The target was a TPM domain-containing protein from Spirochaetales.

Target sequence: MKKSLTLRILLGLIISLGRIFQIASLEVPPLSGYVNDNARLLSSSESSQIENYLAAVENSSGAQIVLLTIPSLEGDSLESFSIRVAEKWALGQSDRDDGILLLVAFI

Starting nanobody, numbered sequentially along the chain: EVQLVESGGGLVQTGDSLRLSCAASGSIGEIYYMAWFRQAPGKQRELVARVNFKLVPFYADFAKVRFTISRDTAKQTVYLQMSSLRPEDTAVYYCAVIAEGNKYWGQGTQVTVSS

Predicted complex (target, then binder):
């Protein structure tokens, strides 16, 4: 009886701790270019046109504009994920804080 | 350890050219930008030019015509070709590298342009 109660309490604690440790923290994808269409919202032609446009904007003005699309935030906060993306991708860190992340996230 | 080694500075005359080099060594992650900054005595450090991992450059207005930035990604090296140098280009020139949220600076190389 004591072993069975102790096992149930220990199992309950493990389940509770497991729930606490299941905080969703979406991995920041690798930076592949100006357009990072992970949600597949764009055709190849559309992606290339936007890529060329954003490259021209950086070349002429210095603005670092990067597009990221993702299929789901998977329970992560938009604000927290956006900050982690901007930090990992070094947006706005080259000289003047002129980095812009355009993030499209579903659900 | 990450190290940036600048070279190519020196004393030159008005109208001369110089090529600055900066080699990054050590365990640098993904390099997103390589840049040149300069600081004249009594002035704030200012951007000269930068080039990103897609090889897209950006120049400060004073550098657009006379300076060219280029990058050798295989050697992790950035160059600044300076032509038609003027006395106001006299400064310490610094290499900077931005890699995965870290910014690294070289020790600087002196460029002095005499009349």
């Amino acid at each position: 009886m004591k072993k069975s109660l102790t096992l149930r309490i220990l199992l309950g604690l493990i389940i509770s701790l497991g729930r606490i440790f299941q905080i969703a923290s979406l991995e920041v994808p690798p930076l592949s270019g100006y357009v990072n269409d992970n949600a597949r919202l764009l055709s190849s032609s559309e992606s290339s046109q936007i890529e060329n446009y954003l490259a021209a904007v950086e070349n002429s003005s210095g603005a670092q504009i990067v597009l990221l699309t993702i299929p789901s935030l998977e329970g992560d906060s938009l604000e927290s994920f956006s900050i982690r993306v901007a930090e990992k991708w070094a947006l706005g860190q080259s000289d003047r804080d002129d980095g812009i992340l355009l993030l499209v996230a579903f659900i | 350890e990450v190290q940036l080694v600048e070279s190519g500075g020196g004393l030159v005359q008005t109208g001369d050219s110089l090529r600055l080099s900066c080699a990054a060594s050590g365990s640098i992650g993904e390099i997103y930008y390589m840049a040149w900054f300069r600081q004249a005595p009594g002035k704030q450090r200012e951007l000269v030019a930068r080039v990103n991992f897609k090889l897209v450059p950006f120049y400060a207005d004073f550098a657009k015509v006379r300076f060219t930035i280029s990058r050798d990604t295989a050697k992790q090296t950035v160059y600044l070709q300076m032509s038609s140098l003027r006395p106001e280009d006299t400064a310490v020139y610094y290499c900077a590298v931005i890699a995965e949220g870290n910014k690294y600076w070289g020790q600087g190389t002196q460029v002095t342009v005499s009349s």

All structures were computed, and every statement about binding rests on a prediction for the modelled interface, not on a measurement.

## Mutant 1: F53I

In CDR2 of the nanobody, F53 lay against target loop residues L31, S32 and G33. Replacing it with isoleucine was predicted to diminish binding sharply, and the starting design remained the incumbent. The mutant could not be placed reliably on the target. A flat ring probably covered this stretch of backbone better than a branched side chain could.

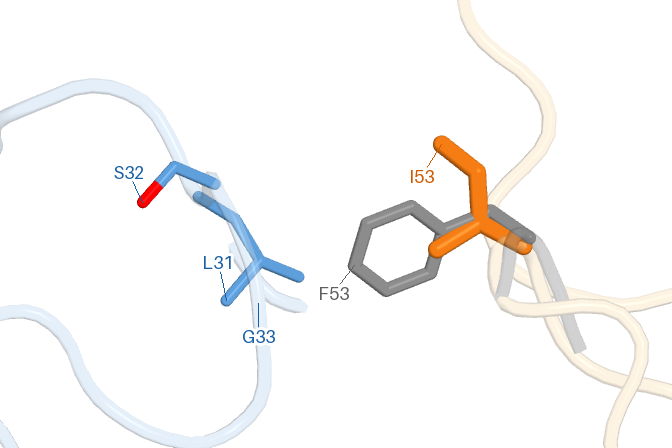
F53I near target L31, S32 and G33, overlaid on the earlier design's pose, with the old side chain gray, the new one orange and target residues blue. The close-ups each come from a single predicted structure, whose polar contacts are dashed; the text goes by what most predictions agree on, which may be fewer bonds.

## Mutant 2: Y33M

Binder Y33, in CDR1, hydrogen-bonded to target E58 and Q64 and touched both, along with S94. With methionine here, computed binding went down steeply. No dependable binding orientation emerged. Methionine lacks both the hydroxyl and the rigid ring, and either may have been needed in this polar patch.

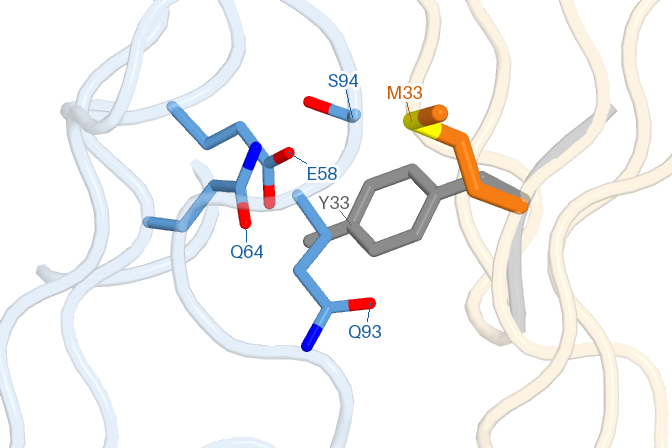
Y33M overlaid on the earlier design's pose, with target E58, Q64, Q93 and S94.

## Mutant 3: Y32F

Y32F removed the hydroxyl from a CDR1 tyrosine that rested against target L31, W89 and A90. Computed binding went down. Phenylalanine kept only the L31 contact, while binder Y33 lost its hydrogen bond to target E58 and binder R50 let go of target S94. The hydroxyl may have helped seat the ring, and with it the neighboring side chains.

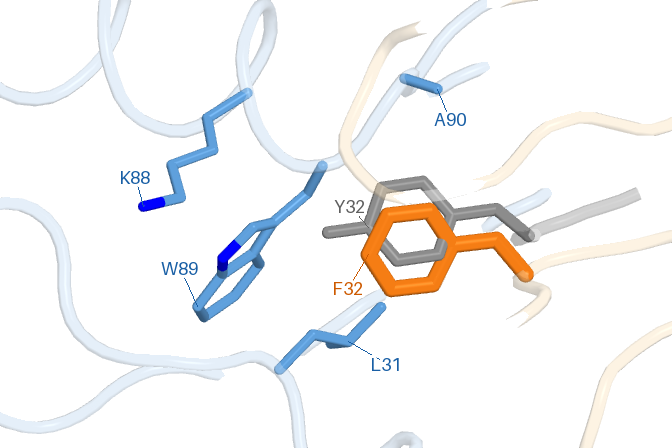
Y32F with target L31, K88, W89 and A90.

## Mutant 4: R50K

Binder R50, in CDR2, formed salt bridges with target E58, D95 and D98 and hydrogen-bonded to S94 and the G62 backbone. Substitution with lysine was predicted to boost binding, and this mutant became the incumbent.

K50 kept the hydrogen bonds and sat against target G62 and S94, but made no salt bridges. The bond from binder Y33 to target Q64 and the contact of binder F37 with target D95 also disappeared. These losses did not explain the gain, although a slimmer cation may have fitted the acidic site more easily.

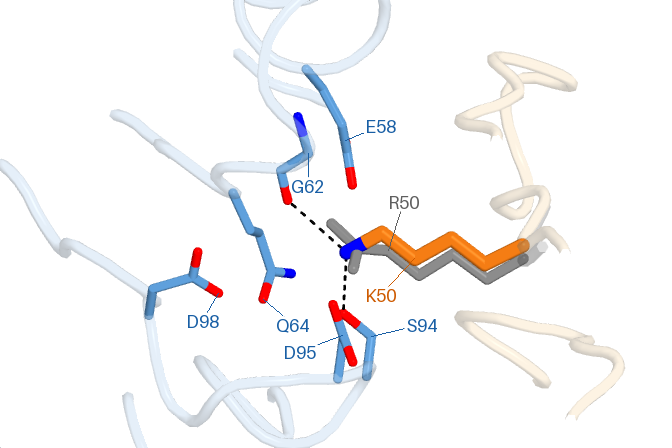
R50K with target E58, G62, Q64, S94, D95 and D98.

## Mutant 5: P57T

The backbone of CDR2 residue P57 hydrogen-bonded to target N59. Computed binding went up with threonine in its place, and the new incumbent carried both R50K and P57T. T57 preserved the backbone bond, and binder K50 gained salt bridges to target E58 and D95. Removing the proline constraint may have let CDR2 settle with its lysine nearer these carboxylates.

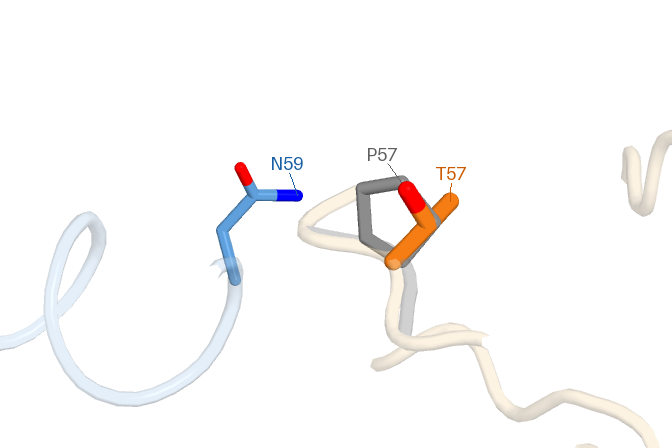
P57T with target N59.

## Mutant 6: V56D

V56D put a carboxylate where the CDR2 valine had nestled among target Y34 and helix residues A55, E58 and N59. It was predicted to diminish binding greatly, and the placement of the nanobody became uncertain. Aspartate probably paid for being shielded from water next to the like charge of target E58.

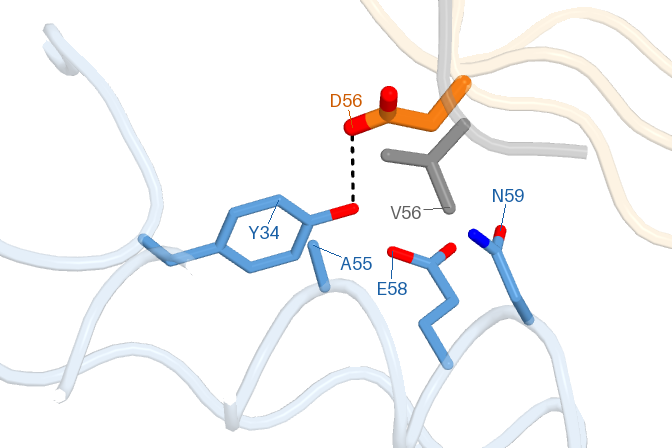
V56D with target Y34, A55, E58 and N59.

## Mutant 7: F53R

Binder F53, still covering target L31, S32 and G33, was changed to arginine. A large drop in computed binding followed, with no trustworthy model of the complex. These target residues offered no countercharge, and the flexible side chain was presumably a poor replacement for the ring.

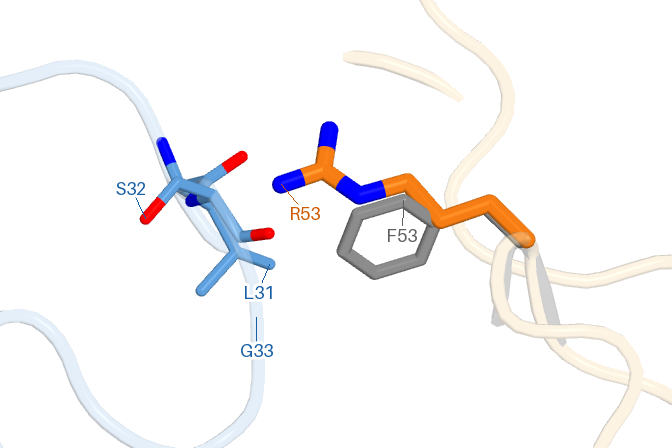
F53R overlaid on the earlier design's pose, with target L31, S32 and G33.

## Mutant 8: E100K and G101T

Both substitutions lay in CDR3, where E100 formed a salt bridge with target K88 and G101 made a backbone-to-backbone hydrogen bond with the same residue. Together they were predicted to diminish binding.

K100 only grazed target K88, T101 made no persistent contact, and binder K50 no longer rested against target S94. Charge repulsion and loss of the backbone bond were both plausible causes, but their effects could not be separated.

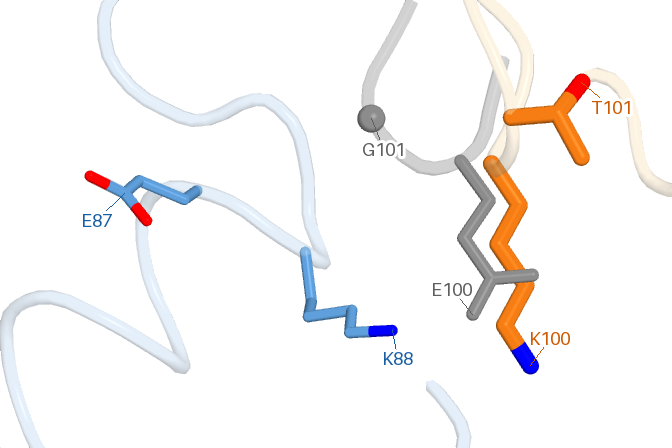
E100K and G101T with target E87 and K88.

## Mutant 9: Y32E and F53L

In the incumbent, binder Y32 touched target L31 and W89, and binder F53 touched target L31, S32 and G33. With glutamate and leucine at these positions, computed binding went down markedly. The prediction gave no convincing arrangement of the two proteins. Both rings flanking target L31 were gone and a charge had been introduced near nonpolar side chains, so either substitution could have been responsible.

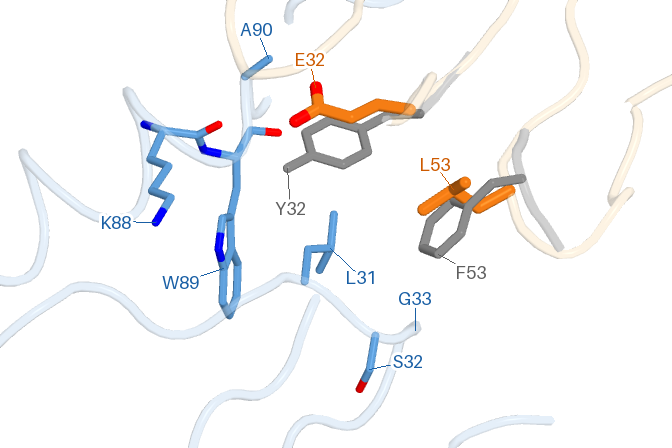
Y32E and F53L overlaid on the earlier design's pose, with target L31, S32, G33, K88, W89 and A90.

## Mutant 10: G101D

Binder G101, whose backbone paired with that of target K88, was replaced by aspartate. The substitution was predicted to diminish binding.

D101 merely brushed target E87 and K88, and the backbone bond was lost. Binder K50 gave up its salt bridge to target D95 and its close packing with S94, while framework F37 replaced framework L47 against D95. Repulsion from target E87 may have outweighed any attraction to K88.

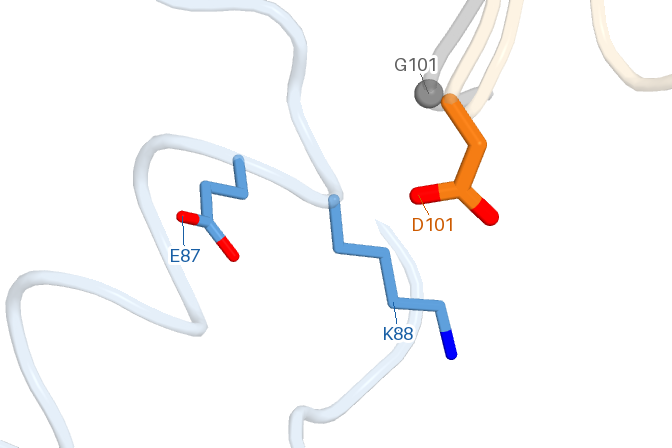
G101D with target E87 and K88.

## Mutant 11: I98Y

I98Y enlarged a CDR3 side chain that lay against target Q93 and S94. Computed binding went down. The tyrosine touched target A90 instead, and although binder F37 reached target D95, binder Y33 lost its hold on target E58 and Q64. The ring was probably too bulky for the space that isoleucine had filled and displaced Y33.

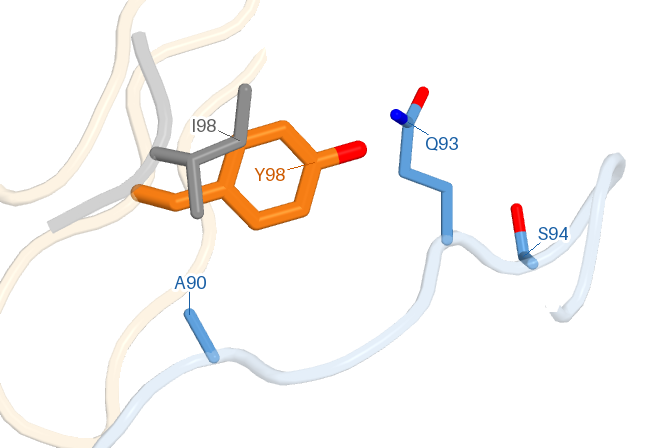
I98Y with target A90, Q93 and S94.

## Mutant 12: Y32R and E100K

Positive charges replaced binder Y32, which contacted target L31 and W89, and binder E100, the salt-bridge partner of target K88. The pair was predicted to diminish binding severely, and no reliable docking geometry was found. Loss of the ring and repulsion from K88 may both have contributed. E100K had also featured in the less damaging mutant 8, which cast suspicion on Y32R without isolating it.

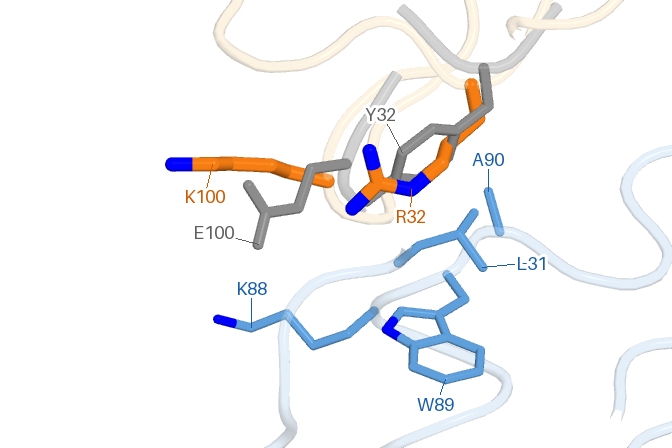
Y32R and E100K with target L31, K88, W89 and A90.

## Mutant 13: K54Y

Binder K54, in CDR2, leaned on target Y34. When it became tyrosine, computed binding went down by a wide margin. Y54 nevertheless touched target G33 and Y34 and hydrogen-bonded to the S32 backbone. The contacts did not account for the result, though a large, rigid ring may have been hard to accommodate here.

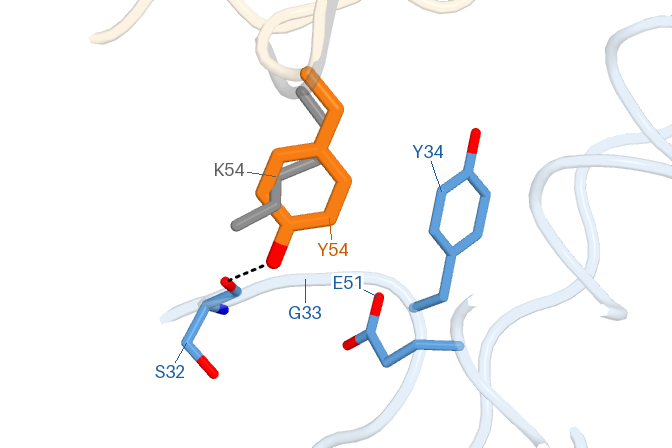
K54Y with target S32, G33, Y34 and E51.

## Mutant 14: F53Y

F53Y added a hydroxyl to the binder ring covering target L31, S32 and G33. It was predicted to diminish binding, though less severely than isoleucine or arginine at this position. Y53 hydrogen-bonded to the target G33 backbone but lost the close packing of phenylalanine, while binder Y32 regained target A90. The polar bond apparently did not compensate for the lost fit.

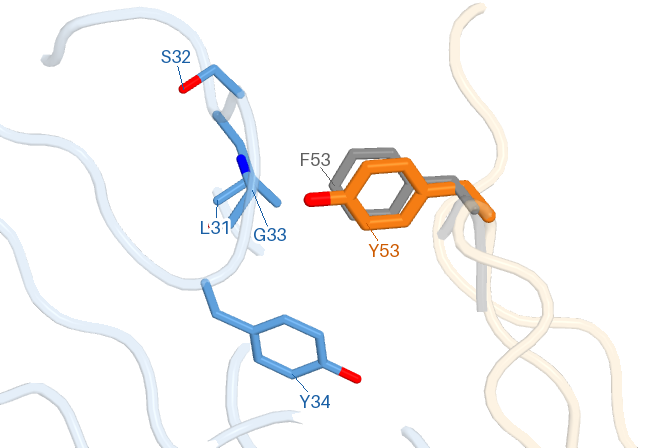
F53Y with target L31, S32, G33 and Y34.

## Mutant 15: K50Y

Tyrosine replaced binder K50, which formed salt bridges with target E58 and D95 and hydrogen bonds with G62 and S94. Computed binding went down substantially.

Y50 hydrogen-bonded to target E58 and the G62 backbone and touched S94, but the salt bridges were gone. Binder Y33 lost target S94, the framework contacts shifted, and binder K103 paired with target D95. Neutral hydrogen bonds seemed unable to stand in for a cation at position 50.

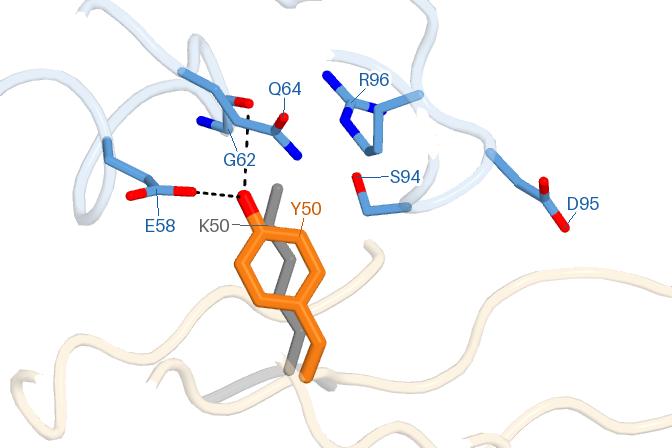
K50Y with target E58, G62, Q64, S94, D95 and R96.

## Mutant 16: K50H and A99M

Histidine replaced binder K50 between target E58 and D95, and methionine replaced CDR3 residue A99, which only skimmed target A90. The combination was predicted to diminish binding strongly.

H50 made only faint contact with target E58, G62 and S94, and M99 remained marginal at A90. Binder F37 and F58 picked up target D95 and R96, respectively. The shorter, mostly neutral histidine was the likelier cause, although A99M was not tested alone.

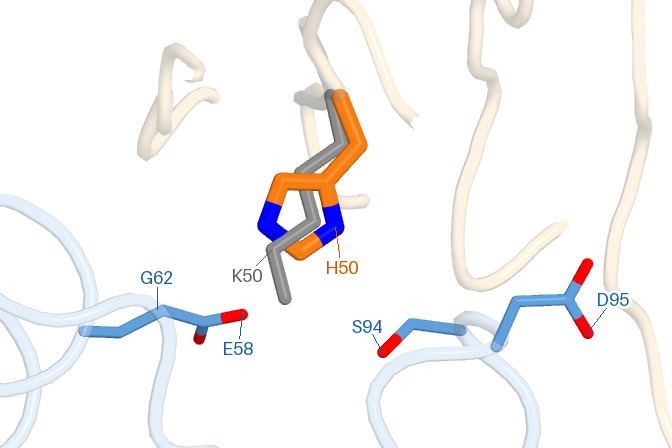
K50H with target E58, G62, S94 and D95.

## Mutant 17: K50Q

K50Q substituted a neutral amide for the binder lysine that bridged target E58 and D95. The result was a steep fall in computed binding. Q50 scarcely reached target E58, S94 and R96, binder Y33 lost target S94, and binder L47 lost target D95. Together with the tyrosine and histidine mutants, this suggested that the site needed a positive charge on a long side chain.

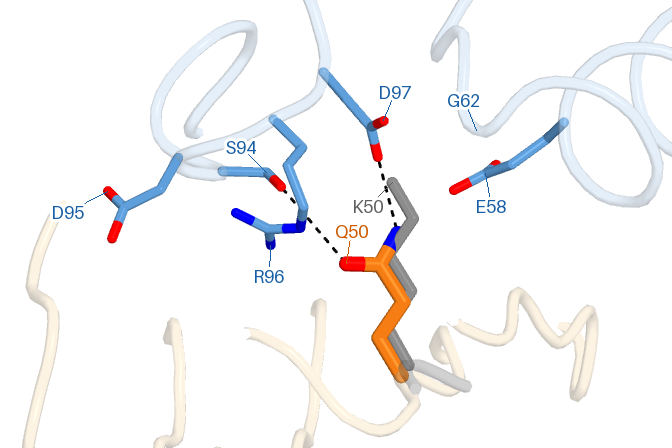
K50Q with target E58, G62, S94, D95, R96 and D97.

## Mutant 18: K54L and G101Y

Leucine replaced binder K54, next to target Y34, and tyrosine replaced binder G101, whose backbone bonded to target K88. Computed binding went up, and this mutant became the incumbent.

L54 lay against both target G33 and Y34. Y101 kept the backbone bond, which threonine and aspartate had not, and added packing with target E87 and K88. Binder K50 lost its salt bridge to target D95. The extra buried surface probably outweighed that loss, but neither substitution could be credited alone.

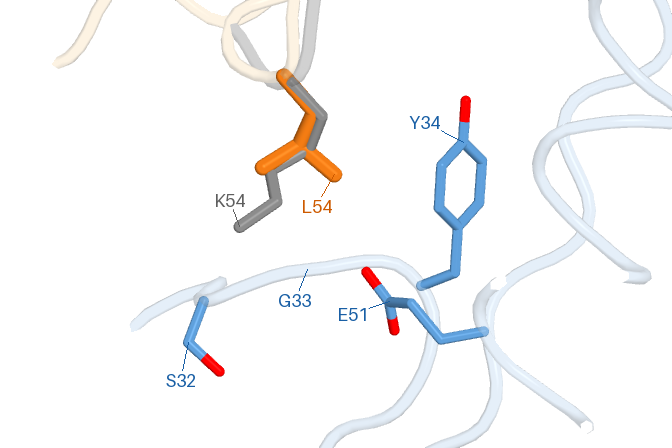
K54L with target S32, G33, Y34 and E51.

## Features favored by the predictions

The best design carried R50K, K54L, P57T and G101Y. It had a confidently modelled interface and was predicted to bind far better than the starting nanobody.

Final sequence: EVQLVESGGGLVQTGDSLRLSCAASGSIGEIYYMAWFRQAPGKQRELVAKVNFLLVTFYADFAKVRFTISRDTAKQTVYLQMSSLRPEDTAVYYCAVIAEYNKYWGQGTQVTVSS

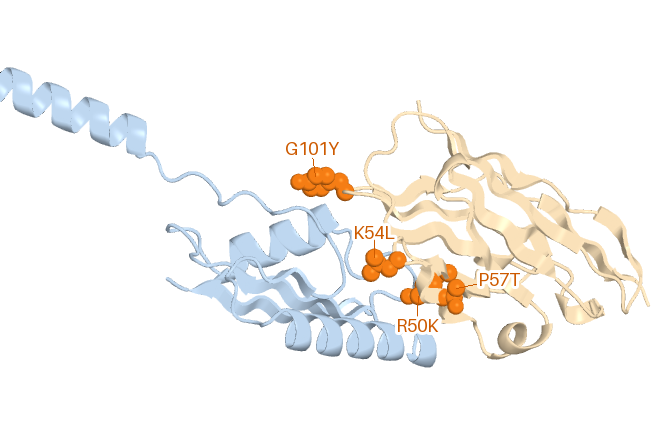
The whole final complex, with the target pale blue, the binder pale orange and the side chains that differ from the start as orange spheres.

The predictions favored a cation at binder position 50, with lysine ahead of arginine, facing target E58, G62, S94 and D95. They also favored particular rings: Y32 against target L31 and W89, Y33 against target E58, Q64 and S94, and F53 over target L31 and S32. Even adding or removing a hydroxyl at position 53 or 32 lowered computed binding.

Compact nonpolar side chains suited binder position 56, beside target Y34 and the adjacent helix, and position 98, beside target Q93 and S94. Threonine was preferred to proline at 57, where the backbone bonded to target N59. Binder L54 and Y101 were favored as a pair, with Y101 and E100 engaging target K88.

Changes to avoid were a neutral residue at binder position 50, loss of the rings at 33 or 53, aspartate at 56 or 101, and tyrosine at 54 or 98. Charged residues at 32 and lysine at 100 also fared poorly, although they were tested only in combinations.